Student: A tryptophan, the bulkiest of side chains, sits on a helix in the site we are looking at. It belongs to our target, a dienelactone hydrolase family protein from Halobacteria.

The target sequence is: MNSLKILDVDDHDLRMYIATPGAGNHPGVLMLHAWWGFNDCFRDLCDRLAREGFIVVAPDLYEGEIASTIQTADAMSSALDTSRVIDDVSAAFDFTRQHENVAGGLGVVGISMGVEYAFWVVQSRANDVDAAVLFYGNGAGNFEEISTTFLGHFAEHDEFNSPRHIRALRERLQAGDGSVTFHTYPDTEHWFMESDRAEYDEKAASLAWSRTVEFLRTEL

The starting minibinder is: MVSAEVIRLYLAIYRAIKTFGGDFDEMVRLISGQTDVDVLEEYLRIAERRAAEFERRRGRRRRR

Structure prediction before any mutation:
């Protein structure tokens, strides 16, 4: 059963989307949206993952607002208050971990902007995140004492993530104890996973998704 | 294990650097290897100043 939850986080309301595969206990996954916000494309990804046997929790970092242009998305992502986002993402992860039907492993999935906040969770909740999946995103962090296993999906022609940036990221993640597997998809651009974008590439998106489901089933 | 304050600074600096599109590769490498809070706070101040300057220049161009 899929539902909207409102969580009180330090005197403000956080909207979260919860998608469940049905009865029983399942691994939990926190999903973090791109700078477009919690739009229908992203909700569909949450529902798809839940159908694969995961309890999915996705905080709406934009409080119901959606960006449809790069200029608006840039403005909205830049306007996020770092301390508030940290509180919201942390509360959403803690809710996932404590959900009565969550059993087994815990994962985090970040899409573009969402990877920045996935890295916050991985570092701040180090012993609680078993697996993390990164879709064409990056971030800062010290991963030397991190045991999380990582799967990354990157676009071949990405204005935001050069091959050098991706290699440097891989090396930073490899400093930890978990495995790191990166895939780069030929003839793709940033946002190739997002079906409402011109950059969407159905074959690459399908393959990246299949790899993500298999990875999470193995690691969680 | 690095402290929560260090991790918060990593995120804040990263977000500020993205705003002005500076020497992203070297800055990300530099902050990710740093655990001294005082050094990171100075990096944040610099990044935020440059981000603010970048936004002001974009605003002036739009007004013209």
């Amino acid at each position: 059963m899929n539902s909207l939850k409102i969580l009180d986080v330090d005197d403000h309301d956080l909207r979260m989307y919860i998608a469940t595969p049905g009865a029983g206990n399942h691994p939990g996954v926190l999903m973090l949206h791109a700078w477009w916000g919690f739009n229908d494309c992203f909700r569909d990804l949450c529902d798809r993952l839940a159908r694969e046997g995961f309890i999915v929790v996705a905080p709406d970092l934009y409080e119901g607002e959606i960006a449809s242009t790069i200029q608006t998305a840039d403005a909205m992502s830049s306007a996020l208050d770092t301390s508030r986002v940290i509180d919201d993402v942390s509360a959403a992860f803690d809710f996932t971990r404590q959900h009565e039907n969550v059993a087994g492993g815990l994962g985090v999935v970040g899409i573009s902007m969402g990877v920045e906040y996935a890295f916050w969770v991985v570092q701040s909740r180090a012993n609680d995140v078993d697996a993390a999946v990164l879709f064409y995103g990056n971030g800062a962090g010290n991963f030397e004492e991190i045991s999380t296993t990582f799967l990354g999906h990157f676009a071949e022609h990405d204005e935001f993530n050069s091959p050098r940036h991706i290699r440097a990221l891989r090396e930073r993640l490899q400093a930890g104890d978990g495995s790191v597997t990166f895939h780069t998809y030929p003839d793709t651009e940033h946002w190739f996973m997002e079906s409402d974008r011109a950059e969407y590439d159905e074959k690459a998106a399908s393959l990246a998704w299949s790899r993500t489901v298999e990875f999470l089933r193995t690691e969680l | 294990m690095v402290s929560a304050e260090v991790i918060r600074l990593y995120l804040a600096i990263y977000r500020a650097i993205k705003t002005f599109g500076g020497d992203f590769d070297e800055m990300v490498r530099l902050i990710s290897g740093q655990t001294d809070v005082d050094v990171l706070e100075e990096y944040l101040r610099i990044a935020e100043r440059r981000a603010a300057e970048f936004e002001r220049r974009r605003g002036r161009r739009r007004r013209r």

How do they meet?

Tutor: The binder's first helix lies against that tryptophan, Trp120, and the target's nearby Glu116 and Tyr117. Its second helix reaches the target's loop around Gly141 and helix around Arg164. Every structure and outcome here is computed, with nothing measured. Each candidate mutates the binder and is compared with the current lead, initially the starting design.

Student: Take Y14L/V28Y. Tyr14 rests on the target's Glu116, Asn138, Gly139 and Ala140, hydrogen-bonding to the Asn138 backbone. Val28 grazes Gly139 and Arg172.

Tutor: It ranks far lower, with no reliable placement on the target. Leucine may cover that loop less well than a flat ring, or the new tyrosine may crowd it.

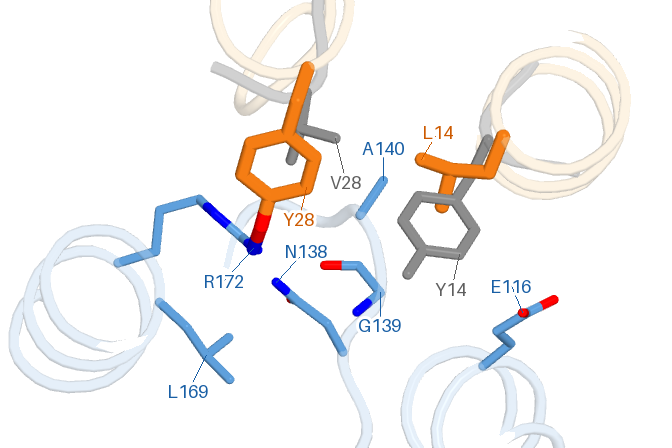
Y14L/V28Y near the target's Glu116, Asn138 and Arg172, with old side chains gray, new ones orange and target residues blue. Here and below, any dashes link polar atoms that lie close in one sampled model; the text counts only contacts that most of the models share.

Student: What about R15K/E26G? Arg15 hydrogen-bonds to the target's Thr82, Tyr117 and the backbones of Ser77 and Leu80. Glu26 has no lasting contact.

Tutor: The modelled interaction gets weaker. Lys15 keeps those bonds except the one to Ser77, but loses arginine's packing against Leu80 and Tyr117. Arginine's broad tip may fit better, though glycine could also loosen the binder's second helix.

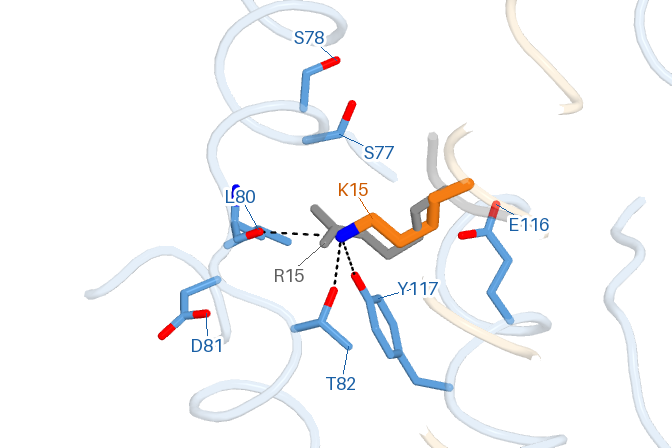
R15K beside the target's Ser77, Leu80, Thr82 and Tyr117.

Student: And A4F/R8L? In the first helix, Ala4 brushes the target's Trp120, and Arg8 lies against Ile86.

Tutor: This pair is predicted to destabilize the complex greatly. Phe4 reaches the target's Ser124 and Leu8 still meets Ile86, so the contacts don't explain the drop.

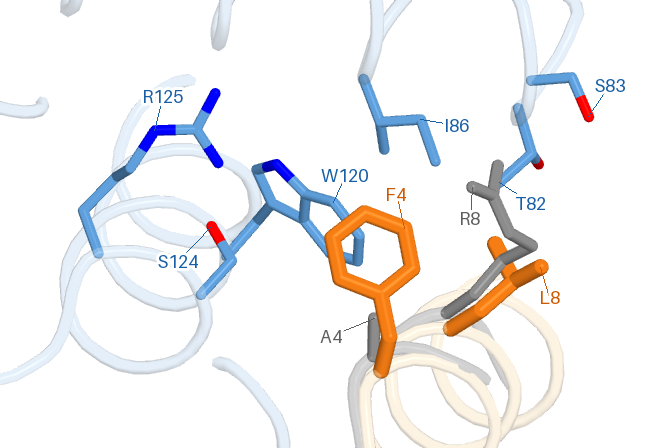
A4F/R8L near the target's Ile86, Trp120 and Ser124.

Student: How about A12F/E26M? Ala12 only skims the target's Thr82, and Glu26 makes no steady contact.

Tutor: That ranks much lower, and its position is uncertain. Perhaps phenylalanine is too large for position 12, though methionine may contribute.

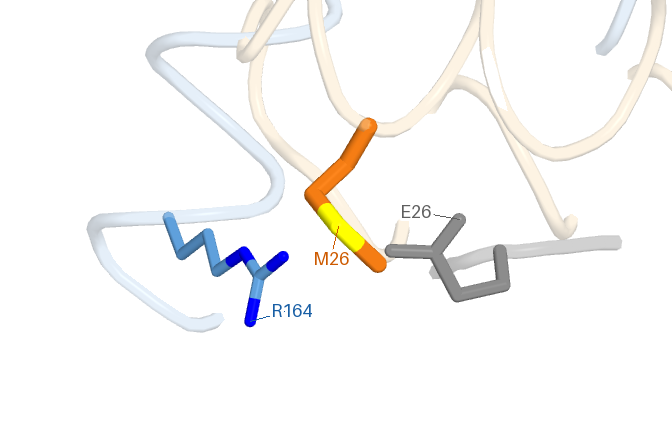
E26M near the target's Arg164, with the variant overlaid on the earlier design's pose.

Student: S32T adds just a methyl group. Ser32, in the second helix, hydrogen-bonds to the backbone of the target's Gly141.

Tutor: The candidate falls far below the current lead and finds no dependable binding mode. A branch at the first side-chain carbon may crowd the target's loop or strain the binder's helix.

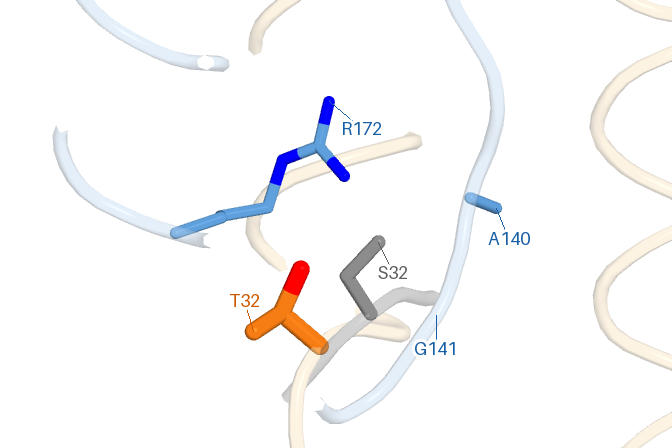
S32T beside the target's Ala140 and Gly141.

Student: What does Y10R do? Tyr10 leans from the first helix onto the target's Gly141 and Asn142.

Tutor: It ranks higher and becomes the current lead. Arg10 only brushes Ala140 and Asn142, and the binder's Lys18 loses its packing against Glu116 while keeping their salt bridge. The contacts don't explain the gain, although extra positive charge might suit this acidic target.

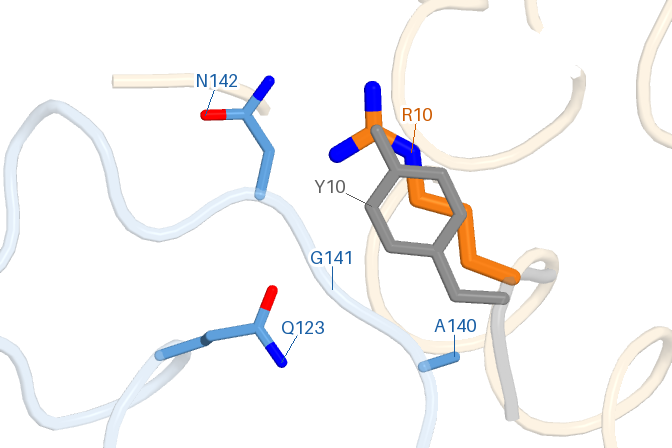
Y10R near the target's Ala140, Gly141 and Asn142.

Student: Now L11K/D25L. Leu11 nestles against the target's Thr82, Glu116 and Tyr117, while Asp25 forms a salt bridge with Arg164.

Tutor: The modelled interaction gets much weaker, with no trustworthy arrangement. Burying lysine's charge in leucine's place is probably costly, even near a glutamate, but position 25 also gives up its charge pairing.

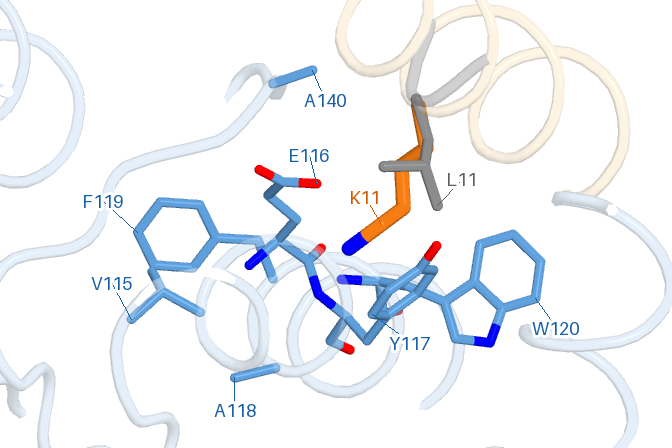
L11K near the target's Glu116, Tyr117 and Trp120, with the variant overlaid on the earlier design's pose.

Student: Consider R8L/Y14D. Arg8 now hydrogen-bonds to the target's Ser83 and touches Ile86. Tyr14 covers Glu116 and Asn138 through Ala140.

Tutor: It ranks far lower and cannot be placed reliably. Aspartate removes the ring and would put negative charge beside Glu116. Leucine cannot make arginine's hydrogen bond, so either mutation could be responsible.

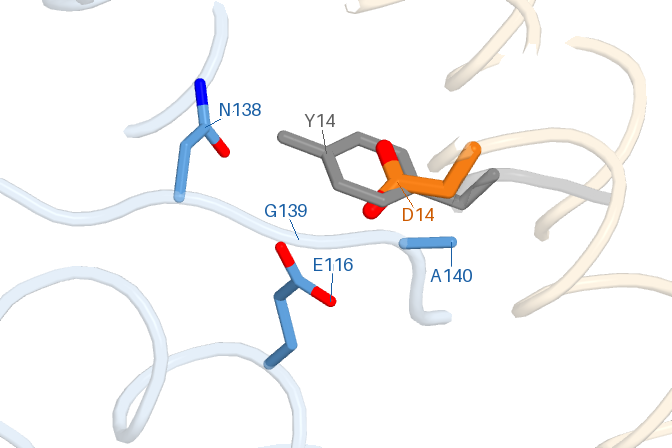
Y14D beside the target's Glu116, Asn138, Gly139 and Ala140.

Student: And L11V/S32V? Leu11 contacts the target's Thr82, Glu116 and Tyr117. Ser32 bonds to Gly141 and, through its own backbone, to Asn142.

Tutor: The prediction is a strongly destabilized complex with no settled geometry. Valine may be too short at 11, and at 32 it branches like threonine while offering no hydroxyl.

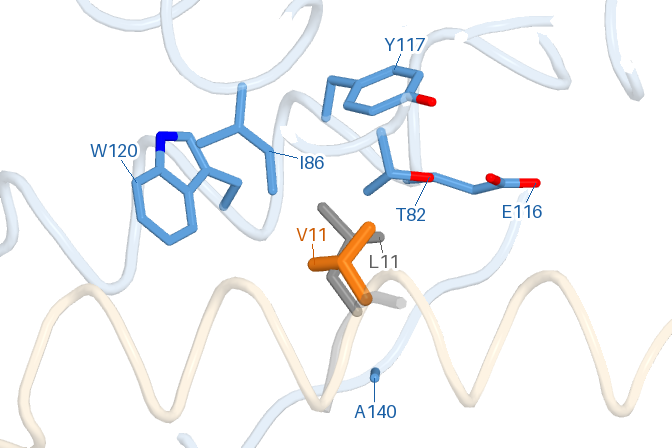
L11V near the target's Thr82, Glu116 and Tyr117.

Student: What about T19R/D25T? Thr19 has no lasting contact, and Asp25 pairs with the target's Arg164.

Tutor: These are predicted to stabilize the complex, and the current lead now carries both, along with Y10R. Arg19 grazes the target's Ser78, and Thr25 lightly touches Arg164, His165 and Ala168. The binder's Asp23 takes over the Arg164 salt bridge and hydrogen-bonds to His165, as does the backbone of its Phe24. That better-anchored loop may explain the gain, but neither mutation can be credited alone.

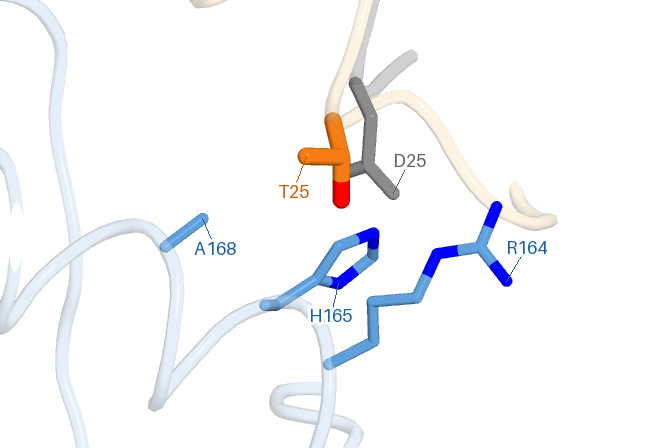
D25T beside the target's Arg164, His165 and Ala168.

Student: Take I7L. Ile7 sits against the target's Trp120, Gln123 and Ser124.

Tutor: The ranking hardly moves, so isoleucine stays. Leucine meets the same residues, suggesting that either hydrophobic shape suits the tryptophan. The binder's Arg15 meanwhile trades its Ser77 hydrogen bond and Glu116 salt bridge for bonds to Leu80 and Thr82.

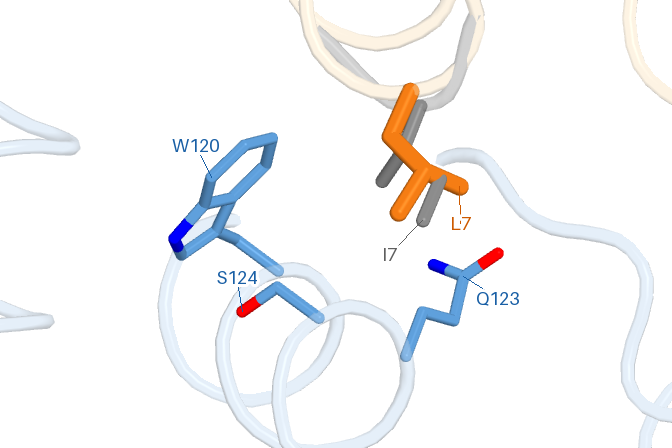
I7L against the target's Trp120, Gln123 and Ser124.

Student: How does G22N/D23E fare? In the binder's loop, Gly22 skims the target's His165, and Asp23 holds Arg164 and His165.

Tutor: It ranks lower. Neither new residue keeps a steady contact, and Phe24 loses its backbone bond to His165, although Arg19 gains bonds to the target's Asp74 and Ser78. Glutamate may be too long, or the turn may need glycine's flexibility.

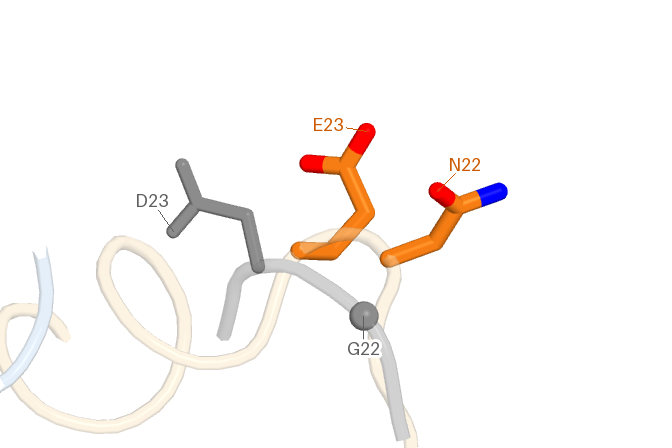
G22N/D23E, with the old binder overlaid on the new pose and no target residue close enough to draw.

Student: Then Y14F/S32N? Tyr14 lies over the target's Glu116 and Asn138 through Ala140, and Ser32 bonds to Gly141 and Asn142.

Tutor: The modelled interaction is about as strong, and the current lead stays. Phe14 covers the same residues. Asn32 keeps the Gly141 backbone bond and rests against that glycine, though the Asn142 bond goes. Asparagine is larger than serine, so branching near the backbone seems a likelier problem for threonine than size.

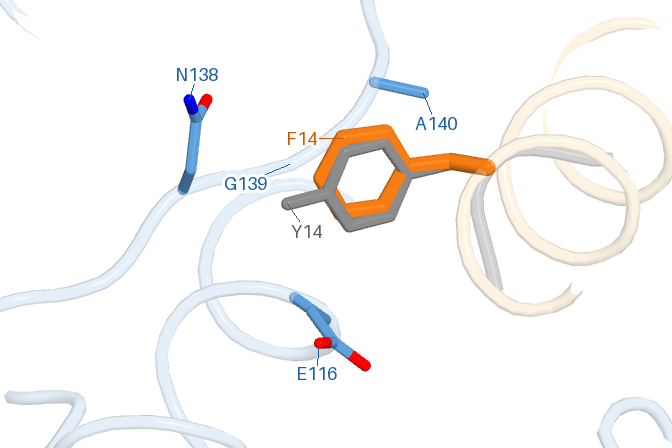
Y14F against the target's Glu116, Asn138, Gly139 and Ala140.

Student: What of M1R/Y14F? Met1 touches the target's Ala126 and Glu145, with a backbone bond to the latter. Tyr14 sits as before.

Tutor: It ranks level with the current lead and isn't kept. Arg1 merely grazes Glu145, Phe14 preserves the ring contacts, and Arg15 shifts as with I7L. The N-terminal contacts appear to contribute little.

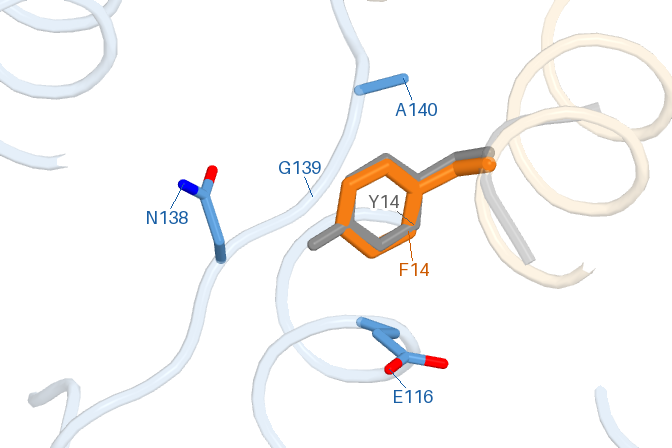
Y14F near the target's Glu116 and the loop from Asn138 to Ala140.

Student: Now K18E/D23N. Lys18 forms a salt bridge with the target's Glu116, and Asp23 forms one with Arg164 while bonding to His165.

Tutor: The modelled interaction weakens sharply, leaving no credible placement. Glu18 would face a like charge, and neutral Asn23 cannot form a salt bridge. Both could hurt, in unknown proportions.

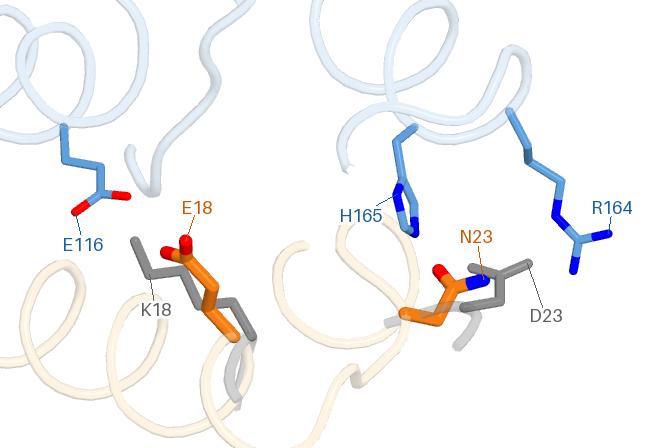
K18E/D23N near the target's Glu116, Arg164 and His165, with the variant overlaid on the earlier design's pose.

Student: And Y14F/R61K? Tyr14 has its usual target contacts, while Arg61, in the binder's tail, has none that persist.

Tutor: The ranking is essentially unchanged, so the current lead holds. Lys61 stays clear of the target, Phe14 sits like tyrosine, and Arg19 reaches the target's Asp74 and Ser78. With phenylalanine tolerated in each pairing, the hydroxyl looks dispensable.

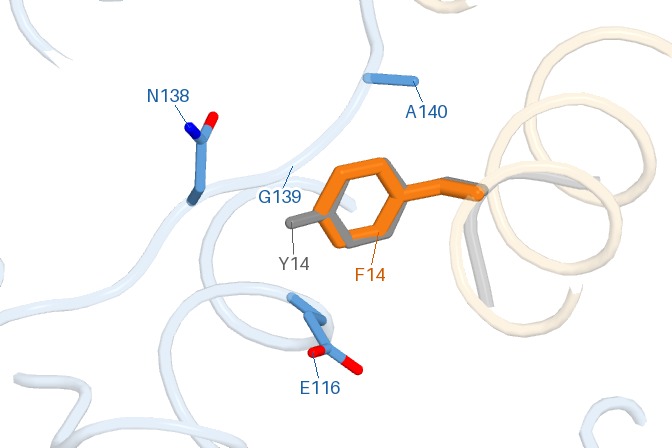
Y14F beside the target's Glu116, Asn138 and Ala140.

Student: What happens with R19L/D23E? Arg19 brushes the target's Ser78, and Asp23 engages Arg164 and His165.

Tutor: This candidate ranks far lower. Leu19 just touches the target's Asp74, Glu23 again has no lasting partner, and Arg15 loses Ser77 and Glu116. Aspartate's shorter reach seems to suit the loop, and losing positive charge near Asp74 may add to the cost.

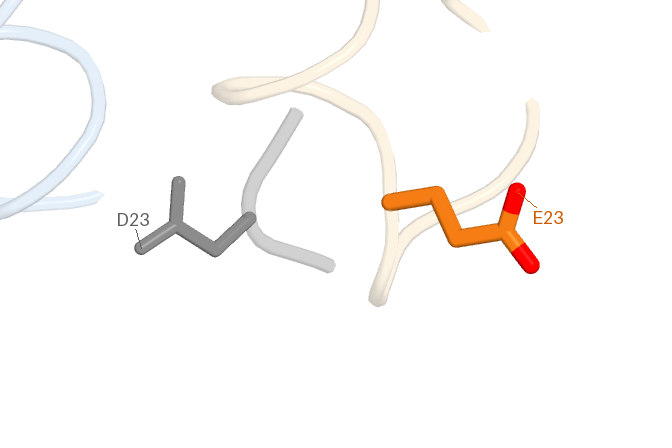
D23E, with the old binder overlaid on the new pose and no target residue close enough to draw.

Student: And I7T/D23P? Ile7 lies against the target's Trp120, Gln123 and Ser124, and Asp23 bonds to Arg164 and His165.

Tutor: The pair is predicted to destabilize the complex severely, with no reliable binding mode. Threonine offers the tryptophan less hydrophobic surface, while proline removes the charge and constrains the loop. Either could account for it.

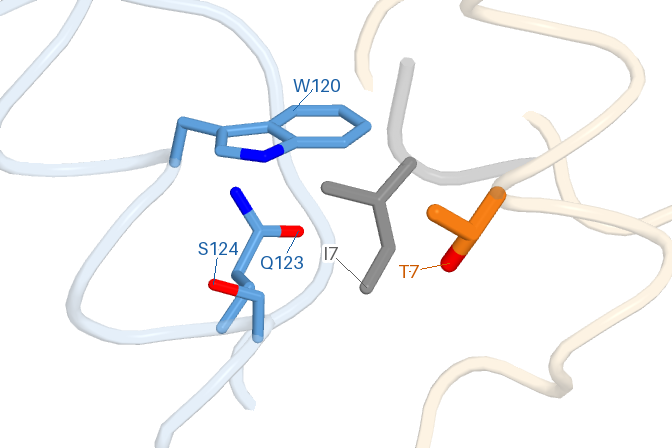
I7T beside the target's Trp120, Gln123 and Ser124.

Student: Which design comes out best overall?

Tutor: The one carrying Y10R/T19R/D25T. It ranks far higher than the start, with a confidently predicted interface.

Its sequence is: MVSAEVIRLRLAIYRAIKRFGGDFTEMVRLISGQTDVDVLEEYLRIAERRAAEFERRRGRRRRR

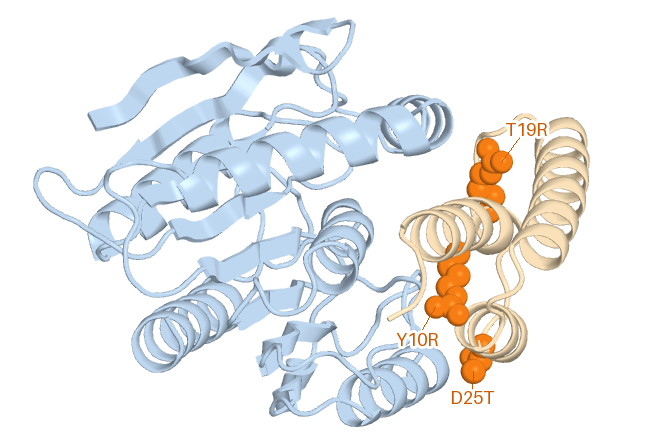
The whole final complex, with the target pale blue, the binder pale orange and side chains that differ from the start as orange spheres.

Student: So what does this target want from a binder?

Tutor: The predictions favor a first helix with isoleucine or leucine at 7 against the target's Trp120, leucine at 11 against Tyr117, and an aromatic ring at 14 over Asn138 through Ala140. Around these they favor arginine at 8, 10 and 15, with Lys18 facing the target's Glu116. In the binder's loop, they favor Asp23 holding the target's Arg164 and His165, an arrangement that appears with Arg19 and Thr25. At 32, serine or asparagine can bond to the target's Gly141 backbone.

The clearest thing to avoid is threonine at 32. Paired mutations give less certain warnings against bulky rings at 4, 12 or 28, a shorter or charged residue at 11, losing the ring at 14, acid facing the target's Glu116, and replacing the binder's Asp23, even with glutamate.